A minibinder against a methyltransferase subunit, change by change

The starting design is an 81-residue minibinder that rests its helices and loops against the methyltransferase subunit of a type I restriction-modification system from Eubacteriales. Structures and outcomes here are all computed, and no measurement has confirmed the direction of any change in binding.

The target: MIRLLNVKKIDNLIVGNYCYEDKKDVGSFRYNIETDSYESVRYNAQDEKYNAAYGFGRIIQLLRQMVEYNTFPDHMVYMWY

The starting binder: SNHDDDNYGNPLSAAGQRMRNYERTVARLLAGEDRDALRREFEREDYAILKRHFPGLSPPFIRHLARQGFDAALAKARALQ

A model of the two together, with the target as the first chain:
Amino acid sequence: MIRLLNVKKIDNLIVGNYCYEDKKDVGSFRYNIETDSYESVRYNAQDEKYNAAYGFGRIIQLLRQMVEYNTFPDHMVYMWY
Amino acid sequence: SNHDDDNYGNPLSAAGQRMRNYERTVARLLAGEDRDALRREFEREDYAILKRHFPGLSPPFIRHLARQGFDAALAKARALQ
Repeated sequence: MIRLLNVKKIDNLIVGNYCYEDKKDVGSFRYNIETDSYESVRYNAQDEKYNAAYGFGRIIQLLRQMVEYNTFPDHMVYMWY
Repeated sequence: SNHDDDNYGNPLSAAGQRMRNYERTVARLLAGEDRDALRREFEREDYAILKRHFPGLSPPFIRHLARQGFDAALAKARALQ
């Protein structure tokens, strides 16, 4: 389970935070809608420790879905495996 | 904002309600209940949770999230067997 927090759409950017489950270990992202790429990413401690962007690598799919459906909730819980 | 309280430990939050529905569904899958019936029940409940907490989300997006939720529960049950 991945949680997105403090999500905002600012012009061509989606910015926000992420964490896993109820953990307080928070990362951040700035995603550019126009280029379909991150301008910056700050991994949380878990992803830095394990060099495992597995959960984070799926966040771009969620951001693309937000763009596709033109909807930008300020927080959301996502489930996947 | 209220998203600091939106965690699965809070039974009133979207995260809490979705997590409980997920955990019950994993347990019922492990108990050998009918998979197709469980999918219908899970997606109906998860749709209701998401629609109530995020009324501005489009129905196709909510259905997509609910489908992903059951796929995650099924994958979890298979990993535990």

The binder's opening loop lies by the target's Arg3, Glu21 and Asp22, and its first helix meets the target's Met1, Val77 and Met79. Binder Phe54 and Leu57, in a later loop, cover target residues from Thr71 to Met76. The binder's third helix runs from the target's Gln65 and Tyr69 past Tyr78 to Tyr81. This design is our first incumbent, the best so far, on which each variant is built and against which it is judged. Changes always refer to the binder.

We begin with Y8F+R18E+F42A. Tyr8 lies against the target's Glu21 and Asp22, Arg18 hydrogen-bonds to the backbone of target Val77 and rests on Met79, and Phe42, in the second helix, grazes that methionine. The variant ranks lower, and the model cannot place it reliably. Glutamate cannot donate arginine's hydrogen bond, and losing Phe42 may loosen the fold, but the effects cannot be separated.

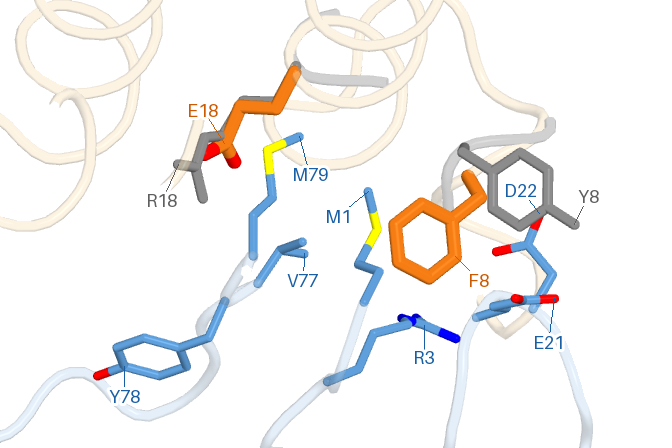
Y8F and R18E laid onto the earlier pose near target Glu21, Asp22, Val77 and Met79, with old side chains gray, new ones orange and target residues blue. Dashes in these pictures mark polar contacts in a single prediction; the description keeps to bonds found in a majority of the models.

Now take F61E. Phe61, in the third helix, sits against the target's Gln65, Tyr69 and Thr71. This variant is expected to be a weaker binder, and its position on the target becomes uncertain. A charged carboxylate is probably a poor substitute for a ring in this sheltered, uncharged spot.

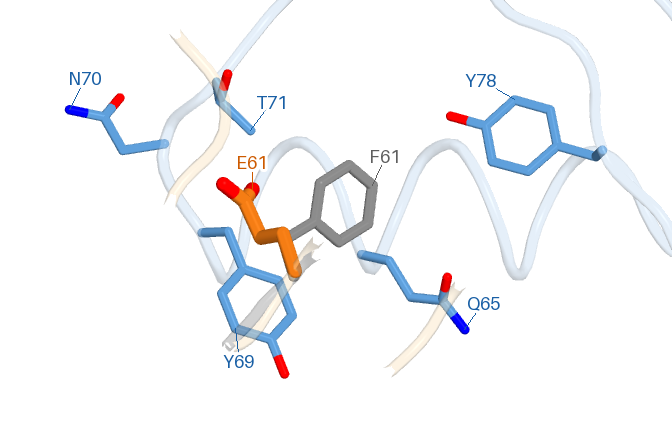
F61E laid onto the earlier pose, by target Gln65, Tyr69 and Thr71.

F61D+L65E+Q68H changes that same ring along with Leu65, which contacts the target's Met76 and Tyr78, and Gln68, which brushes target Gln65 and Met79. The modelled interaction gets weaker, with no dependable arrangement to inspect. Putting acids on a greasy helix face is the likely trouble, in keeping with F61E.

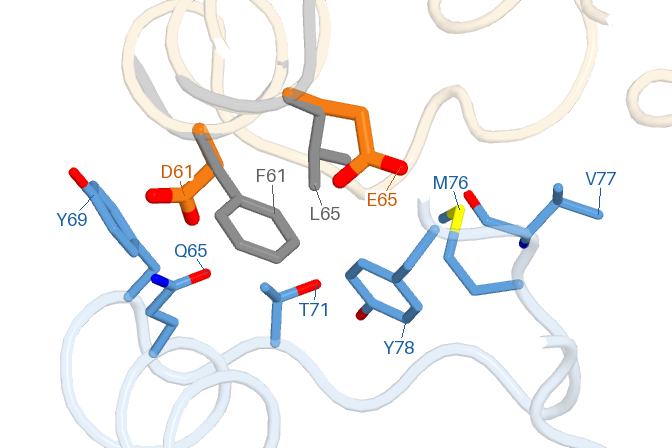
F61D and L65E laid onto the earlier pose, by target Gln65, Tyr69, Met76 and Tyr78.

In N7F+F54T+A72V, the residues replaced are Asn7, against the target's Asp22; Phe54, against its His75 and Met76; and Ala72, against its Tyr81. The result ranks lower and has no convincing placement. Threonine would cover much less surface than phenylalanine, though either of the other changes could contribute.

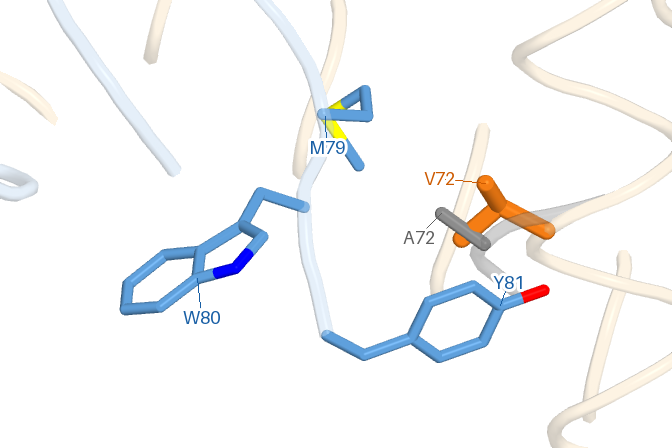
A72V beside target Met79, Trp80 and Tyr81.

G69M adds a side chain to a third-helix glycine that only just reaches the target's Met79. We get a weaker predicted binder, whose docking is unresolved. Perhaps there is no room for methionine here, but there are no trustworthy contacts to show it.

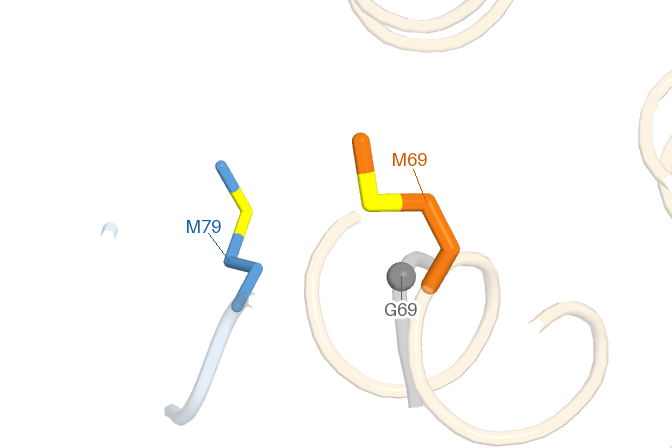
G69M beside target Met79.

Next comes R18F+L57F+A72D. Arg18 holds the target's Val77 backbone and Met79, Leu57 leans on target Thr71 and Pro73, and Ala72 on target Tyr81. This ranks lower, and the complex is poorly defined. The new rings could crowd their sites, or aspartate could be uncomfortable against the tyrosine.

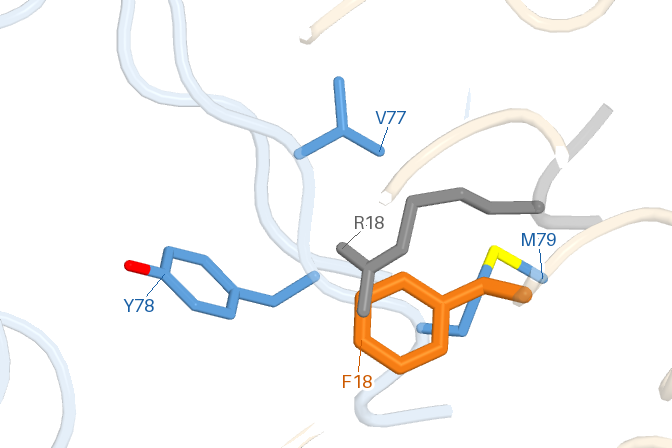
R18F beside target Val77, Tyr78 and Met79.

D46E lengthens an acidic side chain in the second helix, where Asp46 makes no lasting contact with the target. The modelled interaction gets stronger, and this becomes the incumbent. Glu46 just reaches the target's Tyr81, while other contacts rearrange. Binder Asp4 gains a salt bridge to target Arg3, and binder Tyr8 meets target Met79 and hydrogen-bonds to the Trp80 backbone. The hydrogen bonds from binder Asp6 to target Arg3 and from binder Arg18 to target Val77 disappear, as does binder Met19's contact with target Met1. The extra reach may help the binder settle, though so light a touch hardly explains the gain.

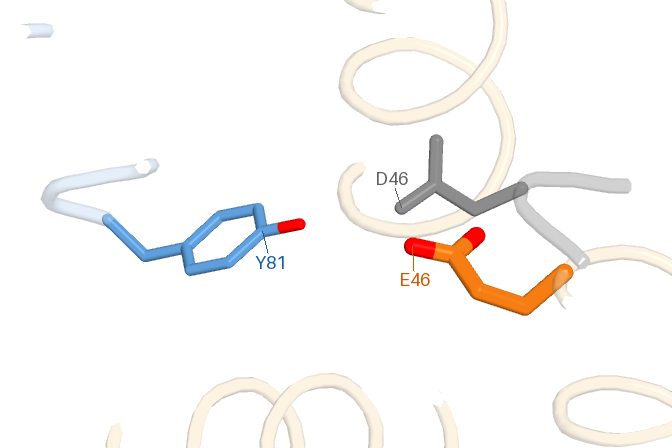
D46E beside target Tyr81.

Y22F removes the hydroxyl from a first-helix tyrosine that, in the incumbent, lies against the target's Tyr81. The ranking is essentially unchanged, so we keep Tyr22. Phenylalanine makes the same contact, and binder Ala15 picks up target Met1. Apparently the hydroxyl contributes little here.

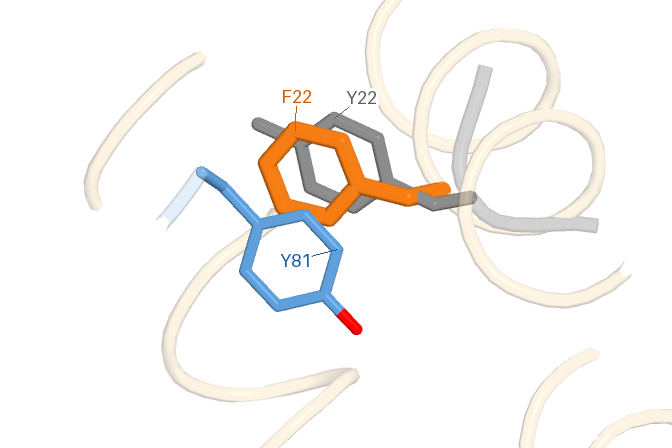
Y22F beside target Tyr81.

F61Y adds a hydroxyl to the ring now nestled among the target's Gln65, Met66, Tyr69 and Thr71. It is expected to be a stronger binder and takes over as incumbent. Tyr61 keeps most of that packing and hydrogen-bonds to target Gln65 and Tyr78. Binder Arg18 regains the target's Val77 backbone and binder Ser58 bonds through the backbone to target Thr71, while the Asp4–Arg3, Tyr8–Trp80 and His64–Gln65 links, binder residue first, are lost. The site seems to accept a polar group that finds partners while the ring stays in place.

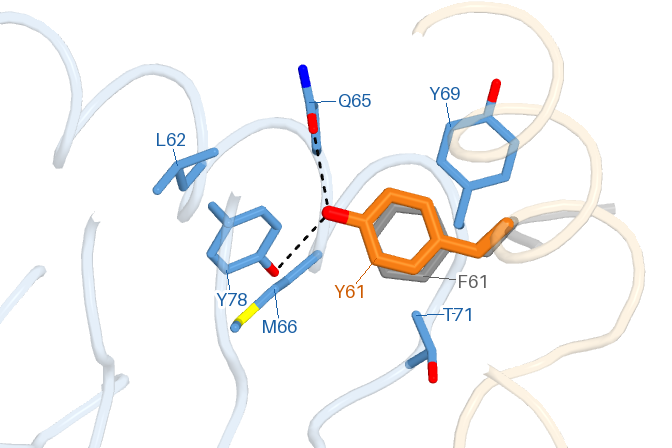
F61Y among target Gln65, Met66, Tyr69, Thr71 and Tyr78.

Consider D4W+N7M+R18W. Asp4 now forms a salt bridge with the target's Lys24, Asn7 skims target Met1 and Arg3, and Arg18 again holds target Val77 and Met79. The variant ranks far lower, and no reliable binding geometry emerges. It gives up a charge pair and adds considerable bulk, and either might be responsible.

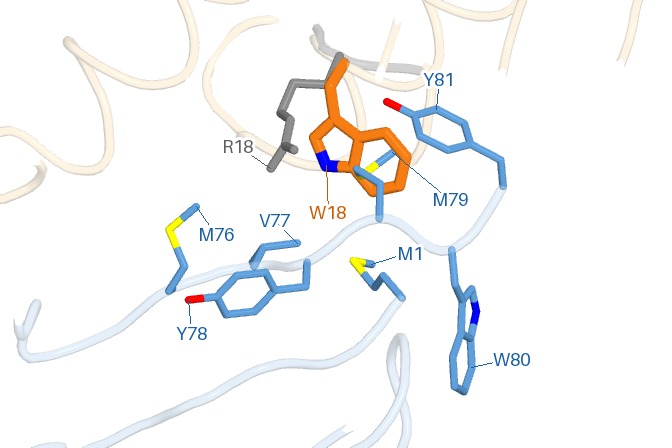
R18W laid onto the earlier pose, by target Met1, Val77, Met79 and Tyr81.

Y22R+E46K+P60A alters Tyr22 and Glu46, both at the target's Tyr81, and Pro60, which rests on target Tyr69. The modelled interaction gets much weaker. The binder sits differently, with Arg22 hydrogen-bonding to the target's Trp80 backbone and lying against Tyr81, Lys46 bonding to the Tyr81 backbone, and Ala60 making no consistent contact. New hydrogen bonds evidently need not make up for a disturbed fit, though we cannot say which change disturbs it.

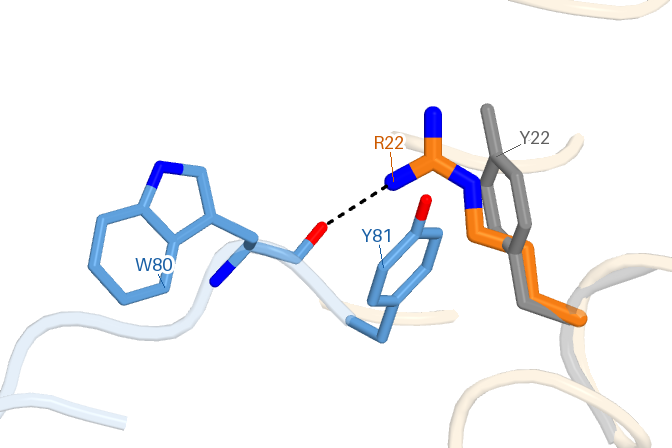
Y22R by target Trp80 and Tyr81, with the old binder laid onto the new pose.

With R18M+Y61F+Q68E we replace Arg18, at the target's Val77 and Met79; Tyr61, hydrogen-bonded to target Gln65 and Tyr78; and Gln68, in faint contact with target Gln65. This is expected to be a far stronger binder, and it is the new incumbent. Met18 keeps the contact with target Met79, and Phe61 fits against target Gln65, Tyr69, Thr71 and Met76. Glu68 forms a salt bridge with target Arg58 and a hydrogen bond to Tyr78. Binder Tyr8 and His64 gain hydrogen bonds to target Glu21 and Gln65 respectively, while binder Leu57 leaves target Met76.

Methionine plausibly suits a nonpolar neighbor, and Glu68 may take over Tyr61's role as a partner for target Tyr78. That could explain why the hydroxyl that helped earlier can go, but the credit belongs to the combination.

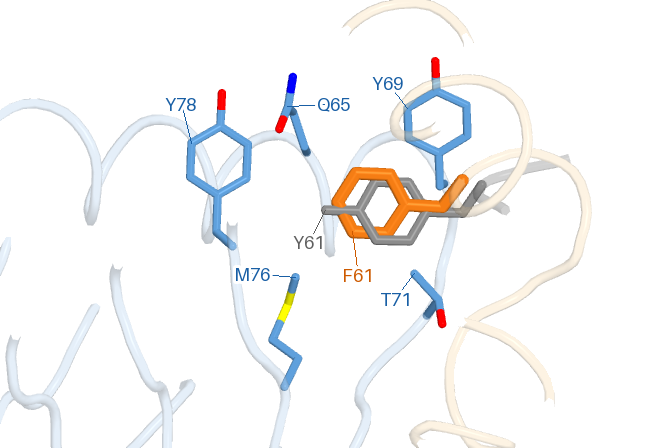
Y61F among target Gln65, Tyr69, Thr71, Met76 and Tyr78.

F54K changes the loop phenylalanine that now spans the target's His75, Met76 and Val77. It ranks far lower, and the model finds no settled position for it. Lysine probably cannot replace the ring's broad nonpolar contact, which also fits the earlier variant carrying threonine here.

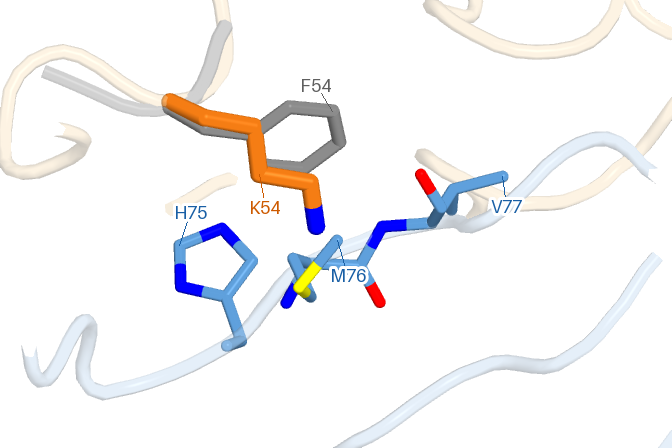
F54K laid onto the earlier pose, by target His75, Met76 and Val77.

D6A+M18H+Y22N acts on Asp6, against the target's Met1 and Val77; Met18, against its Met79; and Tyr22, against its Tyr81. The prediction is a much weaker binder, with no credible view of the complex. Making the first helix more polar may spoil its packing, although trimming Asp6 could matter too.

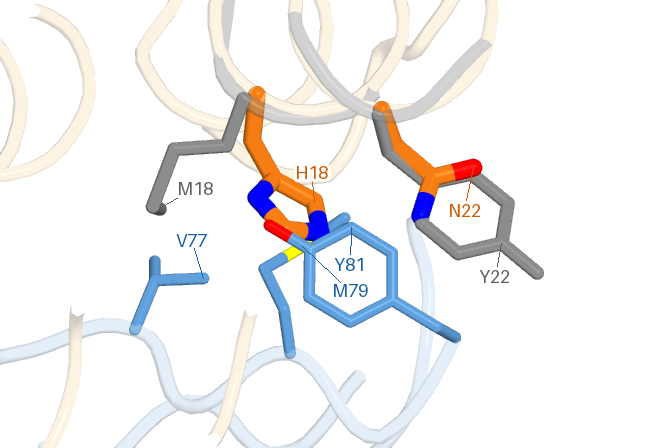
M18H and Y22N laid onto the earlier pose, by target Val77, Met79 and Tyr81.

A15I enlarges a first-helix alanine that touches the target's Met1. The modelled interaction gets weaker. Ile15 reaches both Met1 and Met79 of the target, but binder Met19 loses Met79, and the hydrogen bonds from binder Tyr8 to the target's Met1 backbone and from binder His64 to target Tyr69 are gone. The branched side chain seems to win its contact by displacing others.

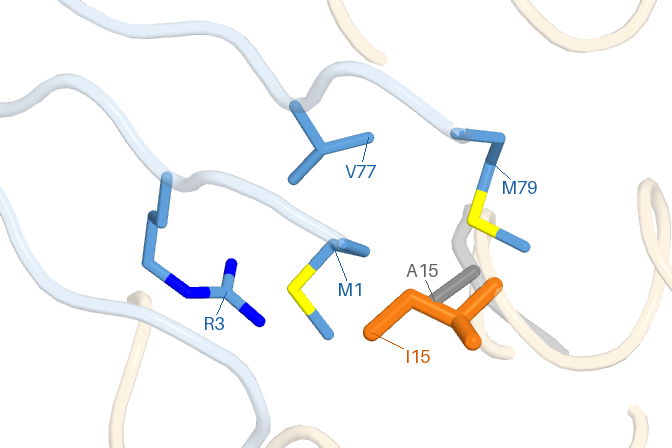
A15I beside target Met1, Arg3, Val77 and Met79.

E68D shortens the acid that pairs with the target's Arg58 and hydrogen-bonds to its Tyr78. The variant ranks about level with the incumbent, which stays. Asp68 loses the salt bridge and merely grazes Tyr78, and binder His64 loses its bond to target Tyr69. So the salt bridge is unlikely to explain the earlier large gain by itself.

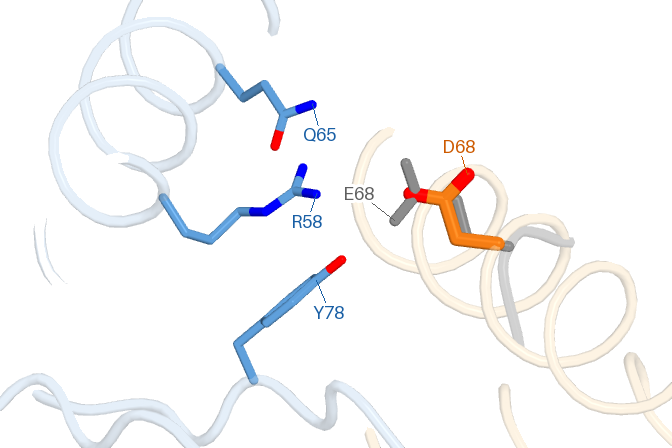
E68D beside target Arg58, Gln65 and Tyr78.

The best design overall carries R18M+D46E+Q68E, with position 61 back at phenylalanine. It ranks far higher than the start, and its interface is predicted with confidence.

Its sequence: SNHDDDNYGNPLSAAGQMMRNYERTVARLLAGEDRDALRREFEREEYAILKRHFPGLSPPFIRHLAREGFDAALAKARALQ

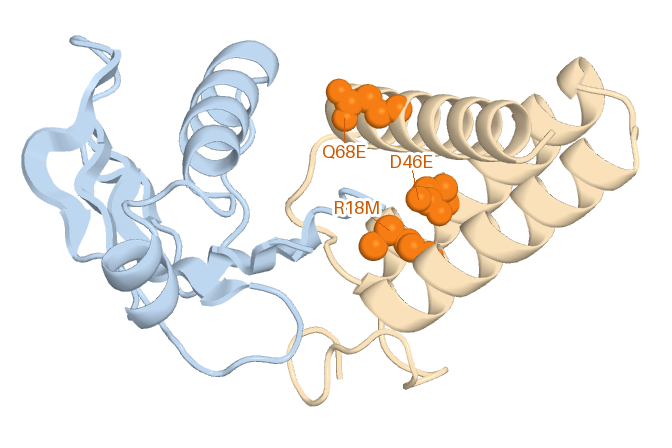
The final complex, with the target pale blue, the binder pale orange and side chains that differ from the start as orange spheres.

What, then, does this target want? The predictions favor aromatic rings at binder position 54, over the target's His75 to Val77, and at position 61, by its Gln65, Tyr69 and Thr71. Tyrosine or phenylalanine can serve at 61, depending on the neighbors, and either suits position 22 against target Tyr81. The best design also covers target Met79 with Met18 and Met19, and target Tyr78 with Leu65, though none of these is tested alone.

Around that packing, the predictions favor glutamate over aspartate at binder position 46, where it ends up hydrogen-bonded to target Tyr81, and accept either acid at 68. They favor keeping Ala15 and Gly69 small. They argue against lysine at 54, an acid at 61, and trading an established fit for extra bulk or a few new hydrogen bonds.